# Fitting a minibinder to the loops of a chalcone isomerase-like protein

This site on the chalcone isomerase-like protein from Sinobacterium posed a mixed chemical problem. Leucines and phenylalanines lay close to lysines, a glutamate and polar loop backbone, so a binder had to cover greasy surface while accommodating groups that normally prefer water.

Target sequence: MIKKINSILLAGLLALAAASPTWAADKLPDTLTVAGQQLSKIGDGTRKKLFLKLYKAAYYGKDSNYTSDQPMLIRLVITSGFVTSEKLNSATTDGFNKVTNDNTAAIAPEIKQLLDALSAPVNEDDTLDFAYSDQAIVVSQNGKALTTIKGKAFKDIFFSIWLGKDSIDDNLREDMLDL

Starting minibinder, 94 residues: GLAEEIMDVVSDDSLSEFEQIKELIPIATAYAEKYGNVPAMYHLAQLKEKFAMVKASGEVTDEAIEEMSELLRKTFGHLAASTGDPALAEELSQ

Predicted structure:
Amino acid sequence: MIKKINSILLAGLLALAAASPTWAADKLPDTLTVAGQQLSKIGDGTRKKLFLKLYKAAYYGKDSNYTSDQPMLIRLVITSGFVTSEKLNSATTDGFNKVTNDNTAAIAPEIKQLLDALSAPVNEDDTLDFAYSDQAIVVSQNGKALTTIKGKAFKDIFFSIWLGKDSIDDNLREDMLDL
Amino acid sequence: GLAEEIMDVVSDDSLSEFEQIKELIPIATAYAEKYGNVPAMYHLAQLKEKFAMVKASGEVTDEAIEEMSELLRKTFGHLAASTGDPALAEELSQ
């Protein structure tokens, strides 16, 4: 009687342990699908300011050429309670100013559309996806599409904030491009 | 509060990383003294010693910044617990 109960409980515990998900461990998987195409992670890194780890970022694509007209994606995973939607929007604005030398007039409507979408509250462990295909970026938070912003020229400038020669963080850029 | 004071310094891009550390030391000192936080005081003493060595040498290396940043993380992690901010304390425990 006791052996039979213990065997059932042990089998149940083993099944629960075997069924335990690896859930929290990998929000930056090795591949993602954009527009029906499987994209590989080129690289990923952490955005830091001194001892603060603000977010993880990854670049997914066919290769390191982020200015091509191929499907590609940047994912941010928020890792700090210091990151608010207001701080993220301010940092994104500063990023655009840096990569354009303050010459944002030609893409001002697209920037406004982006920042309006990014006004939604963000929390630790949230994902933000910027998925490019068909000459447009779909901006998503936790898998929910927030907006679609047209223009390859806009995408090239926006992605250059992380991946370009005037990126906000040279170490993060190198990690995201696997250099 | 403590989180806001930290973020105000860290987000000030007009300051170098070394200057940001310089500004954070008196903030950490004031909180450590206010709460009598012994573990924070221990890490803060190590930080002040390292900071003085780097300042005297004039050689601000990436390794020195990383070492001082780690000491700040430990210091503020203990102070966050003293201020009753367990979410901040958990974040800085990494």

All structures and binding outcomes here were predicted in silico, not measured. Each trial modified the best design so far, called the reference.

At the start, binder helices 2 and 4 touched target Leu50, helices 1, 4 and 5 surrounded target Phe51, and helices 1 and 5 met target Phe82.

## Helix 1 and the target loops

Trial 1 assessed A3P + E91K, and the variant was predicted to bind less strongly than the starting design. Binder Glu91 had hydrogen-bonded to target Ser80 and the Gly81 backbone, despite lying near the like-charged Glu124. Lys91 formed a salt bridge with that glutamate but gave up both hydrogen bonds and its packing. That may have been a poor exchange, although binder Pro3, still against target Phe82, could also have disturbed helix 1.

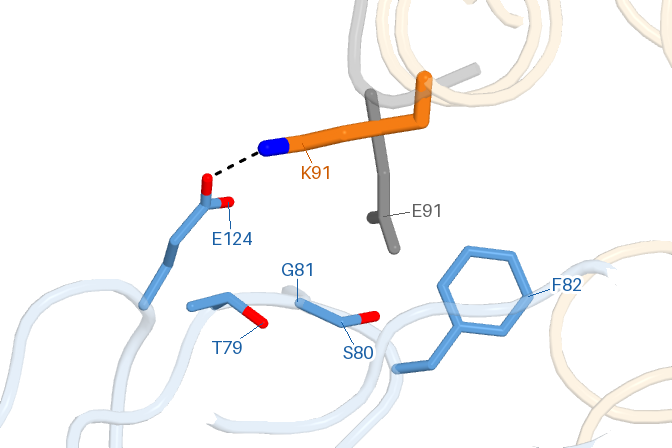
E91K beside target Ser80, Gly81 and Glu124, with the old side chain gray, the new one orange and target residues blue. In every panel, a dashed line is a polar contact in that particular model; the text goes by what most predictions agree on, which may be fewer bonds.

For I6F + S11V in trial 2, predicted binding deteriorated sharply. Binder Phe6 touched target Phe51 as isoleucine had, while position 11 went from grazing target Lys49 to resting on Lys87. Binder Phe76 lost contact with target Phe51, suggesting that the new ring upset the packing there.

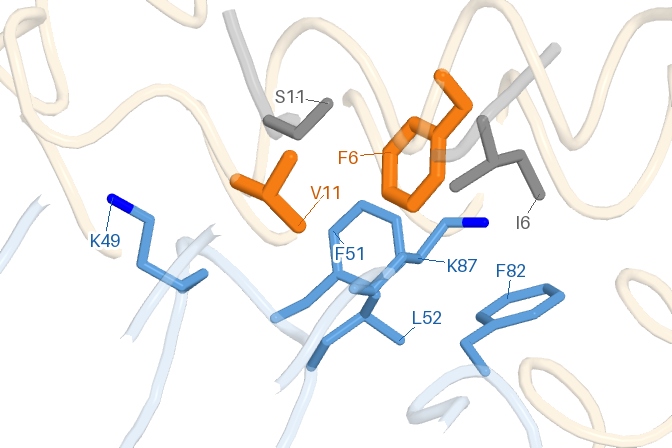
I6F + S11V near target Lys49, Phe51 and Lys87.

The bottom line on V10I + S11D in trial 3 was improved predicted binding. Binder Ile10 kept valine's contacts with target Lys49 and Leu52 and, one carbon larger, also reached Phe51. Binder Asp11 made a salt bridge to target Lys87 that serine could not offer. Fuller packing, charge pairing or both could explain the gain, and this variant became the reference.

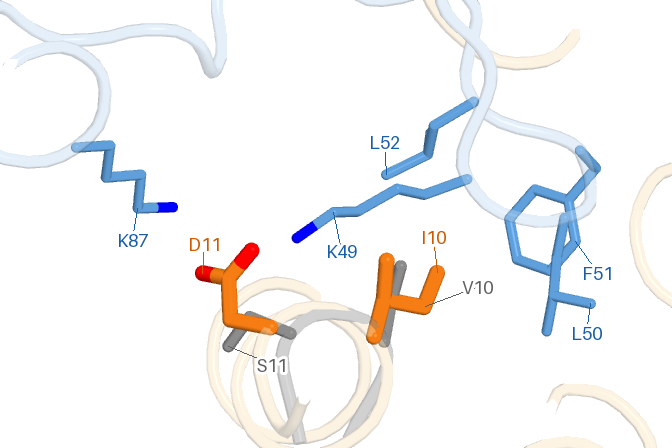
V10I + S11D with target Lys49, Phe51, Leu52 and Lys87.

## Helices 1 and 4 along the hydrophobic patch

In trial 4, the modelled P39E + S69E variant bound about as favorably as the reference and was not kept. Binder position 39 had no stable target contact before or after, and binder Glu69 lay against target Leu50 as serine had. Neither new charge found a partner on the target.

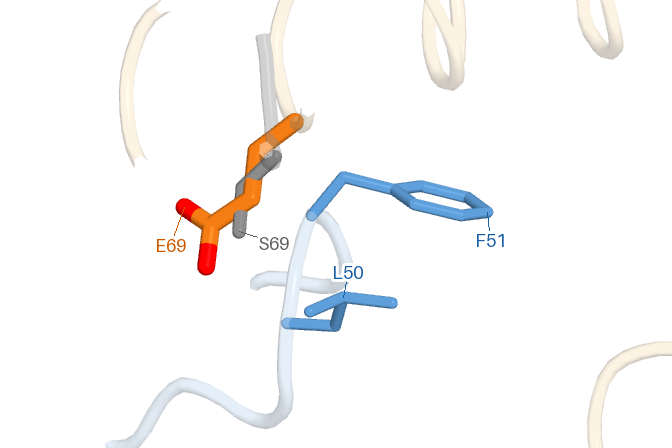
S69E next to target Leu50 and Phe51.

A3M + D11P, applied in trial 5, yielded a much looser predicted binder. Binder Met3 simply retained alanine's contact with target Phe82, whereas Pro11 lost the salt bridge to target Lys87. Proline also lacks the amide hydrogen used in helical hydrogen bonding, so it may have distorted helix 1.

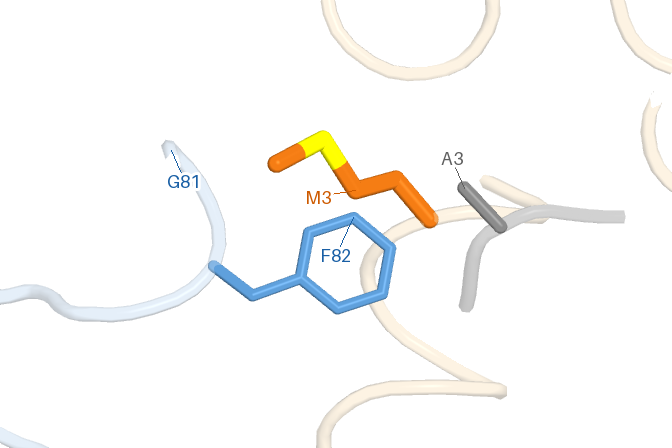
A3M beside target Gly81 and Phe82.

Trial 6 assessed M7D + R73V, which was predicted to bind far less strongly than the reference. Binder Met7 had covered target Leu52 and Phe82, and binder Arg73 had lain against target Phe51. The variant could not be placed reliably, leaving its contacts unknown. A carboxylate among hydrophobic groups and a shorter side chain at position 73 were both plausible costs.

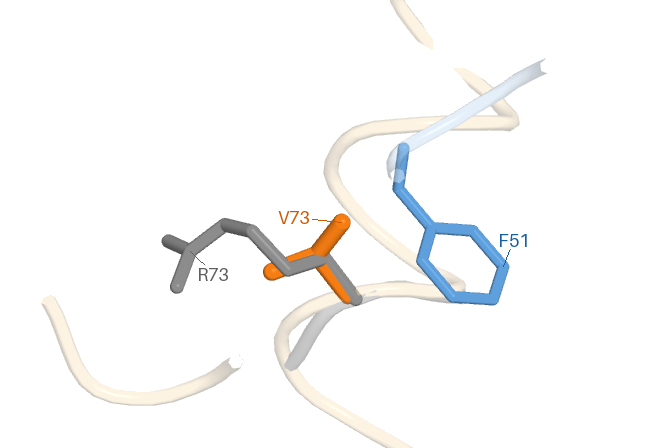
R73V near target Phe51, with the variant superimposed on the earlier design's pose.

## Helix 2 and the binder's C-terminal end

With I10L + E91P in trial 7, computed binding deteriorated. Binder Leu10 touched target Leu50 in place of Phe51. Binder Pro91 gained a backbone hydrogen bond with target Lys53 but lost glutamate's bonds to Ser80 and Gly81. New salt bridges, including binder Glu90 to target Lys53, apparently did not compensate.

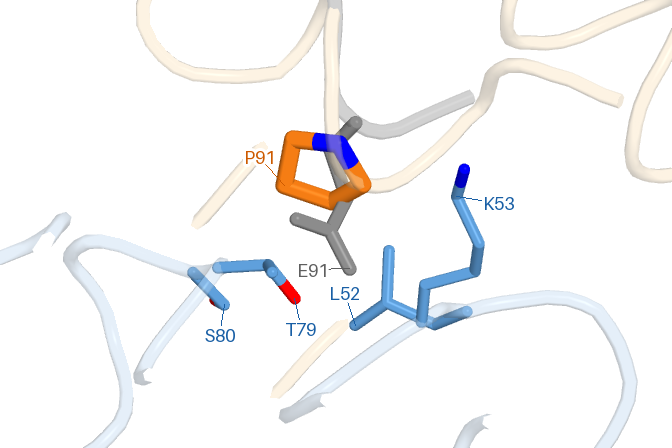
E91P among target Leu52, Lys53 and Ser80, with the old binder superimposed on the new pose.

The verdict on Q20F + Q94Y in trial 8 was poorer predicted binding. Both binder glutamines had only brushed the target. Phe20 now leaned on target Lys49 and Leu50, while Tyr94 met target Phe51 and Lys53 and hydrogen-bonded to the Phe51 backbone. These added contacts did not explain the decline.

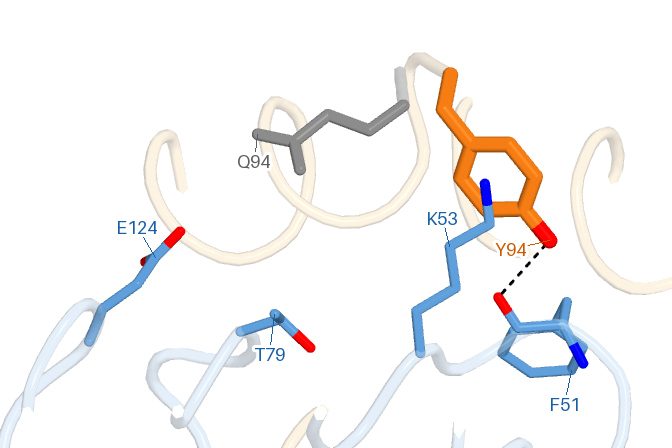
Q94Y with target Phe51, Lys53, Thr79 and Glu124.

In trial 9, the E17K + L92N variant was predicted to bind less favorably than the reference. Binder position 17 stayed against target Leu50 despite the charge reversal. The polar Asn92 lost leucine's contact with target Phe51, and neighboring binder Glu91 lost its bond to target Gly81, so a loosened helix 5 was a reasonable suspect.

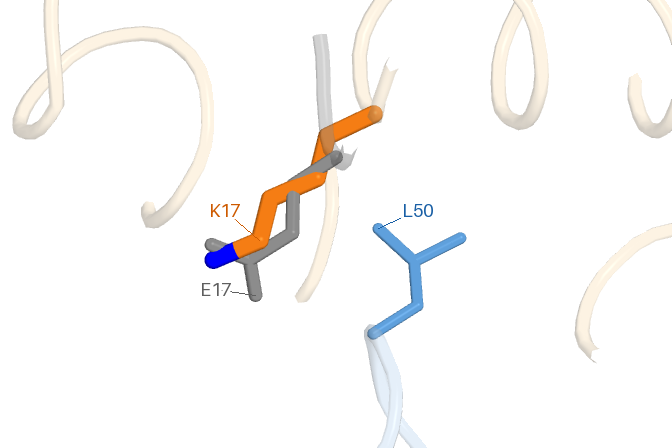
E17K beside target Leu50.

D11E + Q20Y, applied in trial 10, yielded a looser predicted binder. Binder Glu11 preserved the salt bridge to target Lys87, and Tyr20 went beyond glutamine's light touch, hydrogen-bonding to target Lys49 and packing against Leu50. However, binder Ile10 left target Phe51, and binder Met7 and Glu91 left target Leu52. The larger side chains may have shifted the fit.

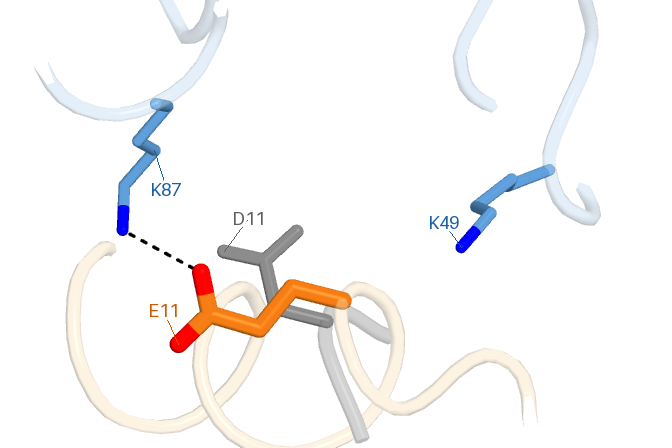
D11E with target Lys49 and Lys87.

## Around target Phe51 and the Ser80 loop

Trial 11 assessed I6Y + F76L, and the variant was predicted to bind much less strongly. Both binder positions still touched target Phe51, and Tyr6 also reached target Leu52, but binder Ile10 lost its hold on Phe51. As in trial 2, an aromatic residue at position 6 may have crowded its neighbors, though removing the binder's Phe76 ring could also have mattered.

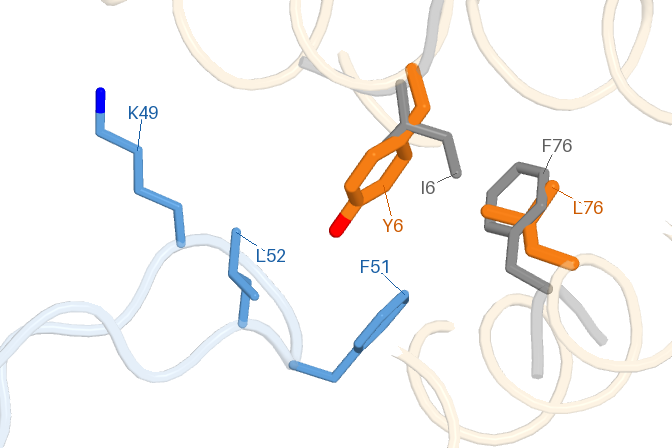
I6Y + F76L around target Lys49, Phe51 and Leu52.

For S69V + E91G in trial 12, predicted binding fell steeply. Binder Val69 added target Phe51 to serine's Leu50 contact, while binder Ile21 slipped off Leu50. Gly91 had no side chain to replace glutamate's hydrogen bonds and packing on the target's Ser80 loop, and its flexibility may have weakened helix 5.

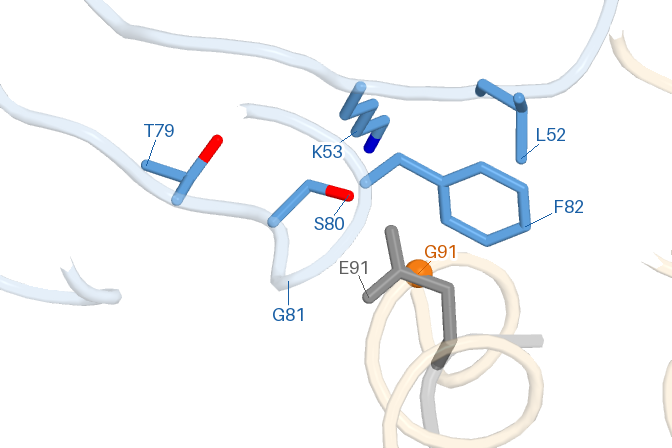
E91G near target Leu52, Ser80, Gly81 and Phe82.

The bottom line on L24F + E91T in trial 13 was poorer predicted binding. Binder Phe24 pressed against target Leu50 and Phe51, which leucine had scarcely reached, but binder Ile10 lost Phe51. Thr91 retained packing against target Ser80 and Phe82 without either hydrogen bond, suggesting that packing alone did not replace glutamate's role.

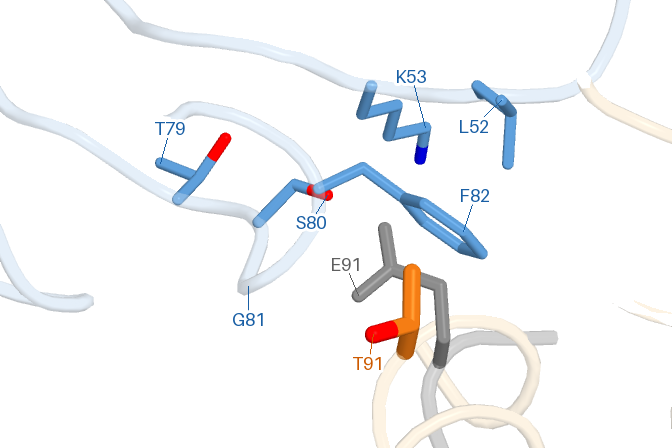
E91T facing target Ser80, Gly81 and Phe82.

In trial 14, the modelled D13F + F76Q variant bound far less favorably than the reference. Binder Phe13 removed a like-charge approach to target Asp94, but reduced the salt bridge with target Lys49 to simple packing. Binder Gln76 still met target Phe51, now with a polar amide instead of an aromatic ring. Either loss of complementarity could have been responsible.

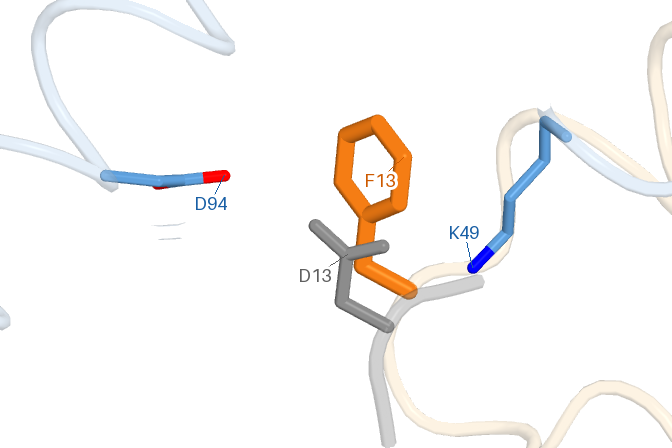
D13F with target Lys49 and Asp94.

## Helix 5 and the charged rim

L24I + A87E, applied in trial 15, yielded a much looser predicted binder. Binder position 24 remained marginal to the interface. Binder Glu87 settled against target Phe82, which alanine had only grazed, and binder Leu88 lost that contact. Trading leucine for an acid beside the ring may have outweighed new hydrogen bonds from binder Gln94 to target Thr79 and Glu124.

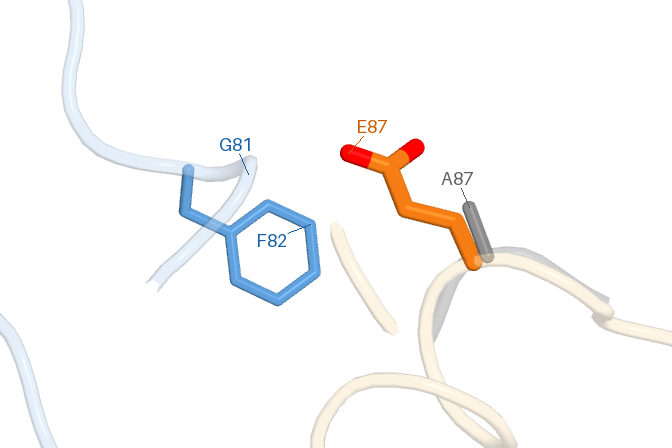
A87E next to target Gly81 and Phe82.

Trial 16 assessed I6T + E91D, which was predicted to bind far less strongly. Binder Thr6 stayed on target Phe51 but offered less hydrophobic surface. Binder Asp91 kept the bond to target Ser80 and the unfavorable proximity to Glu124, yet lost the Gly81 bond and the packing against Leu52 and Phe82. It was probably too short to reach them.

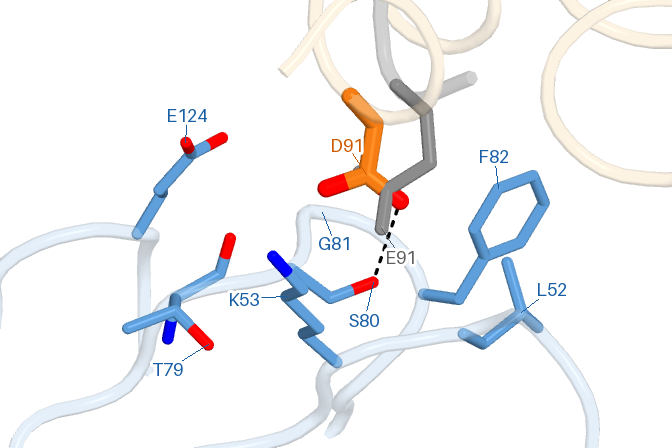
E91D among target Ser80, Gly81, Phe82 and Glu124.

With A30S + L88K in trial 17, predicted binding improved, and the variant became the reference. Binder position 30 made no lasting target contact in either form. Binder Lys88 kept leucine's packing against target Phe82 and added a hydrogen bond to the Gly81 backbone. Lysine's hydrocarbon stem and polar tip seemed well suited to a ring beside accessible backbone, although the two replacements were not tested separately.

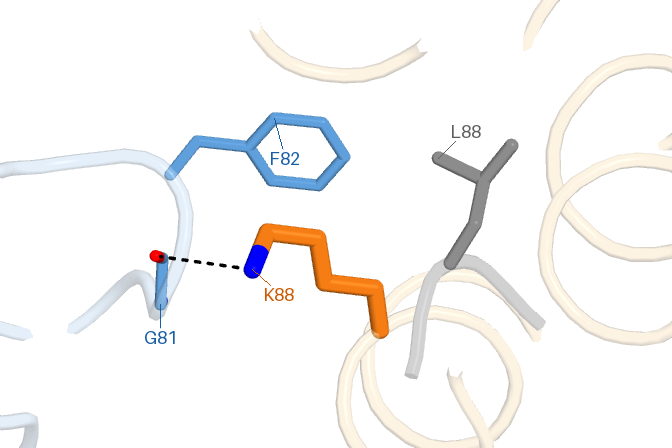
L88K beside target Gly81 and Phe82.

The verdict on D8E + E17K in trial 18 was essentially unchanged predicted binding, so the reference stayed. Binder Glu8 maintained aspartate's salt bridge to target Lys87, and Lys17 maintained glutamate's contact with target Leu50. This tolerance made L92N the likelier cause of the decline in trial 9.

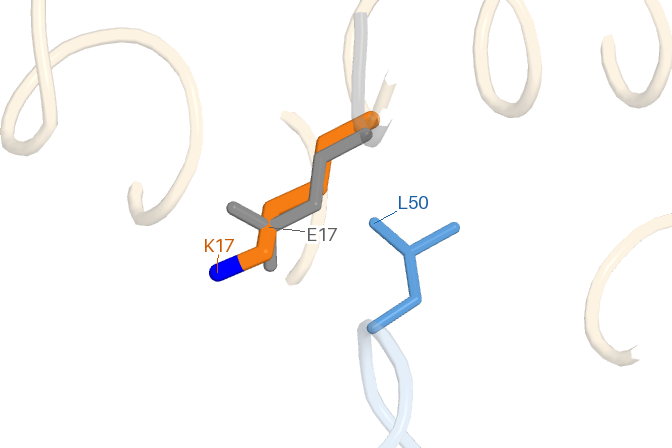
E17K with target Leu50.

## The interface as a whole

The best design carried V10I + S11D + A30S + L88K. It was predicted to bind far better than the start, with a confidently modelled interface.

Final sequence: GLAEEIMDVIDDDSLSEFEQIKELIPIATSYAEKYGNVPAMYHLAQLKEKFAMVKASGEVTDEAIEEMSELLRKTFGHLAASTGDPAKAEELSQ

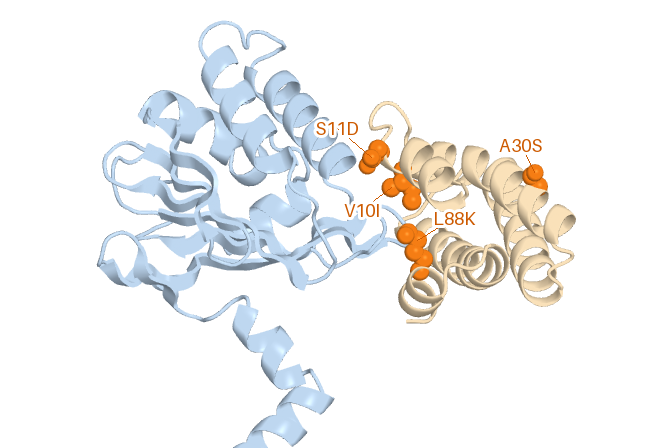
The whole final complex, with the target pale blue, the binder pale orange and side chains that differ from the start as orange spheres.

The predictions favored a closely fitted, largely hydrophobic center. Binder Ile6, Ile10, Leu72, Arg73, Phe76 and Leu92 surrounded target Phe51, with Ala3 and Met7 helping to cover target Phe82. At the rim they favored acids, with binder Asp8, Asp11 and Asp13 pairing with target Lys87, Lys49 or both. The target's Ser80 loop was best served by long side chains that could both pack and hydrogen-bond, namely binder Lys88 and Glu91. Binder positions 17 and 69, beside target Leu50, appeared more permissive.

Because replacements came in pairs, the cautions remained inferences. The predictions disfavored aromatic or small polar residues at binder position 6, polar replacements at 7, 76 and 92, proline in the interface helices, and added rings at 20 and 24 despite their extra contacts. Every variant that replaced binder Glu91 lost its bond to target Gly81 and was predicted to bind worse, which favored keeping that glutamate even beside target Glu124.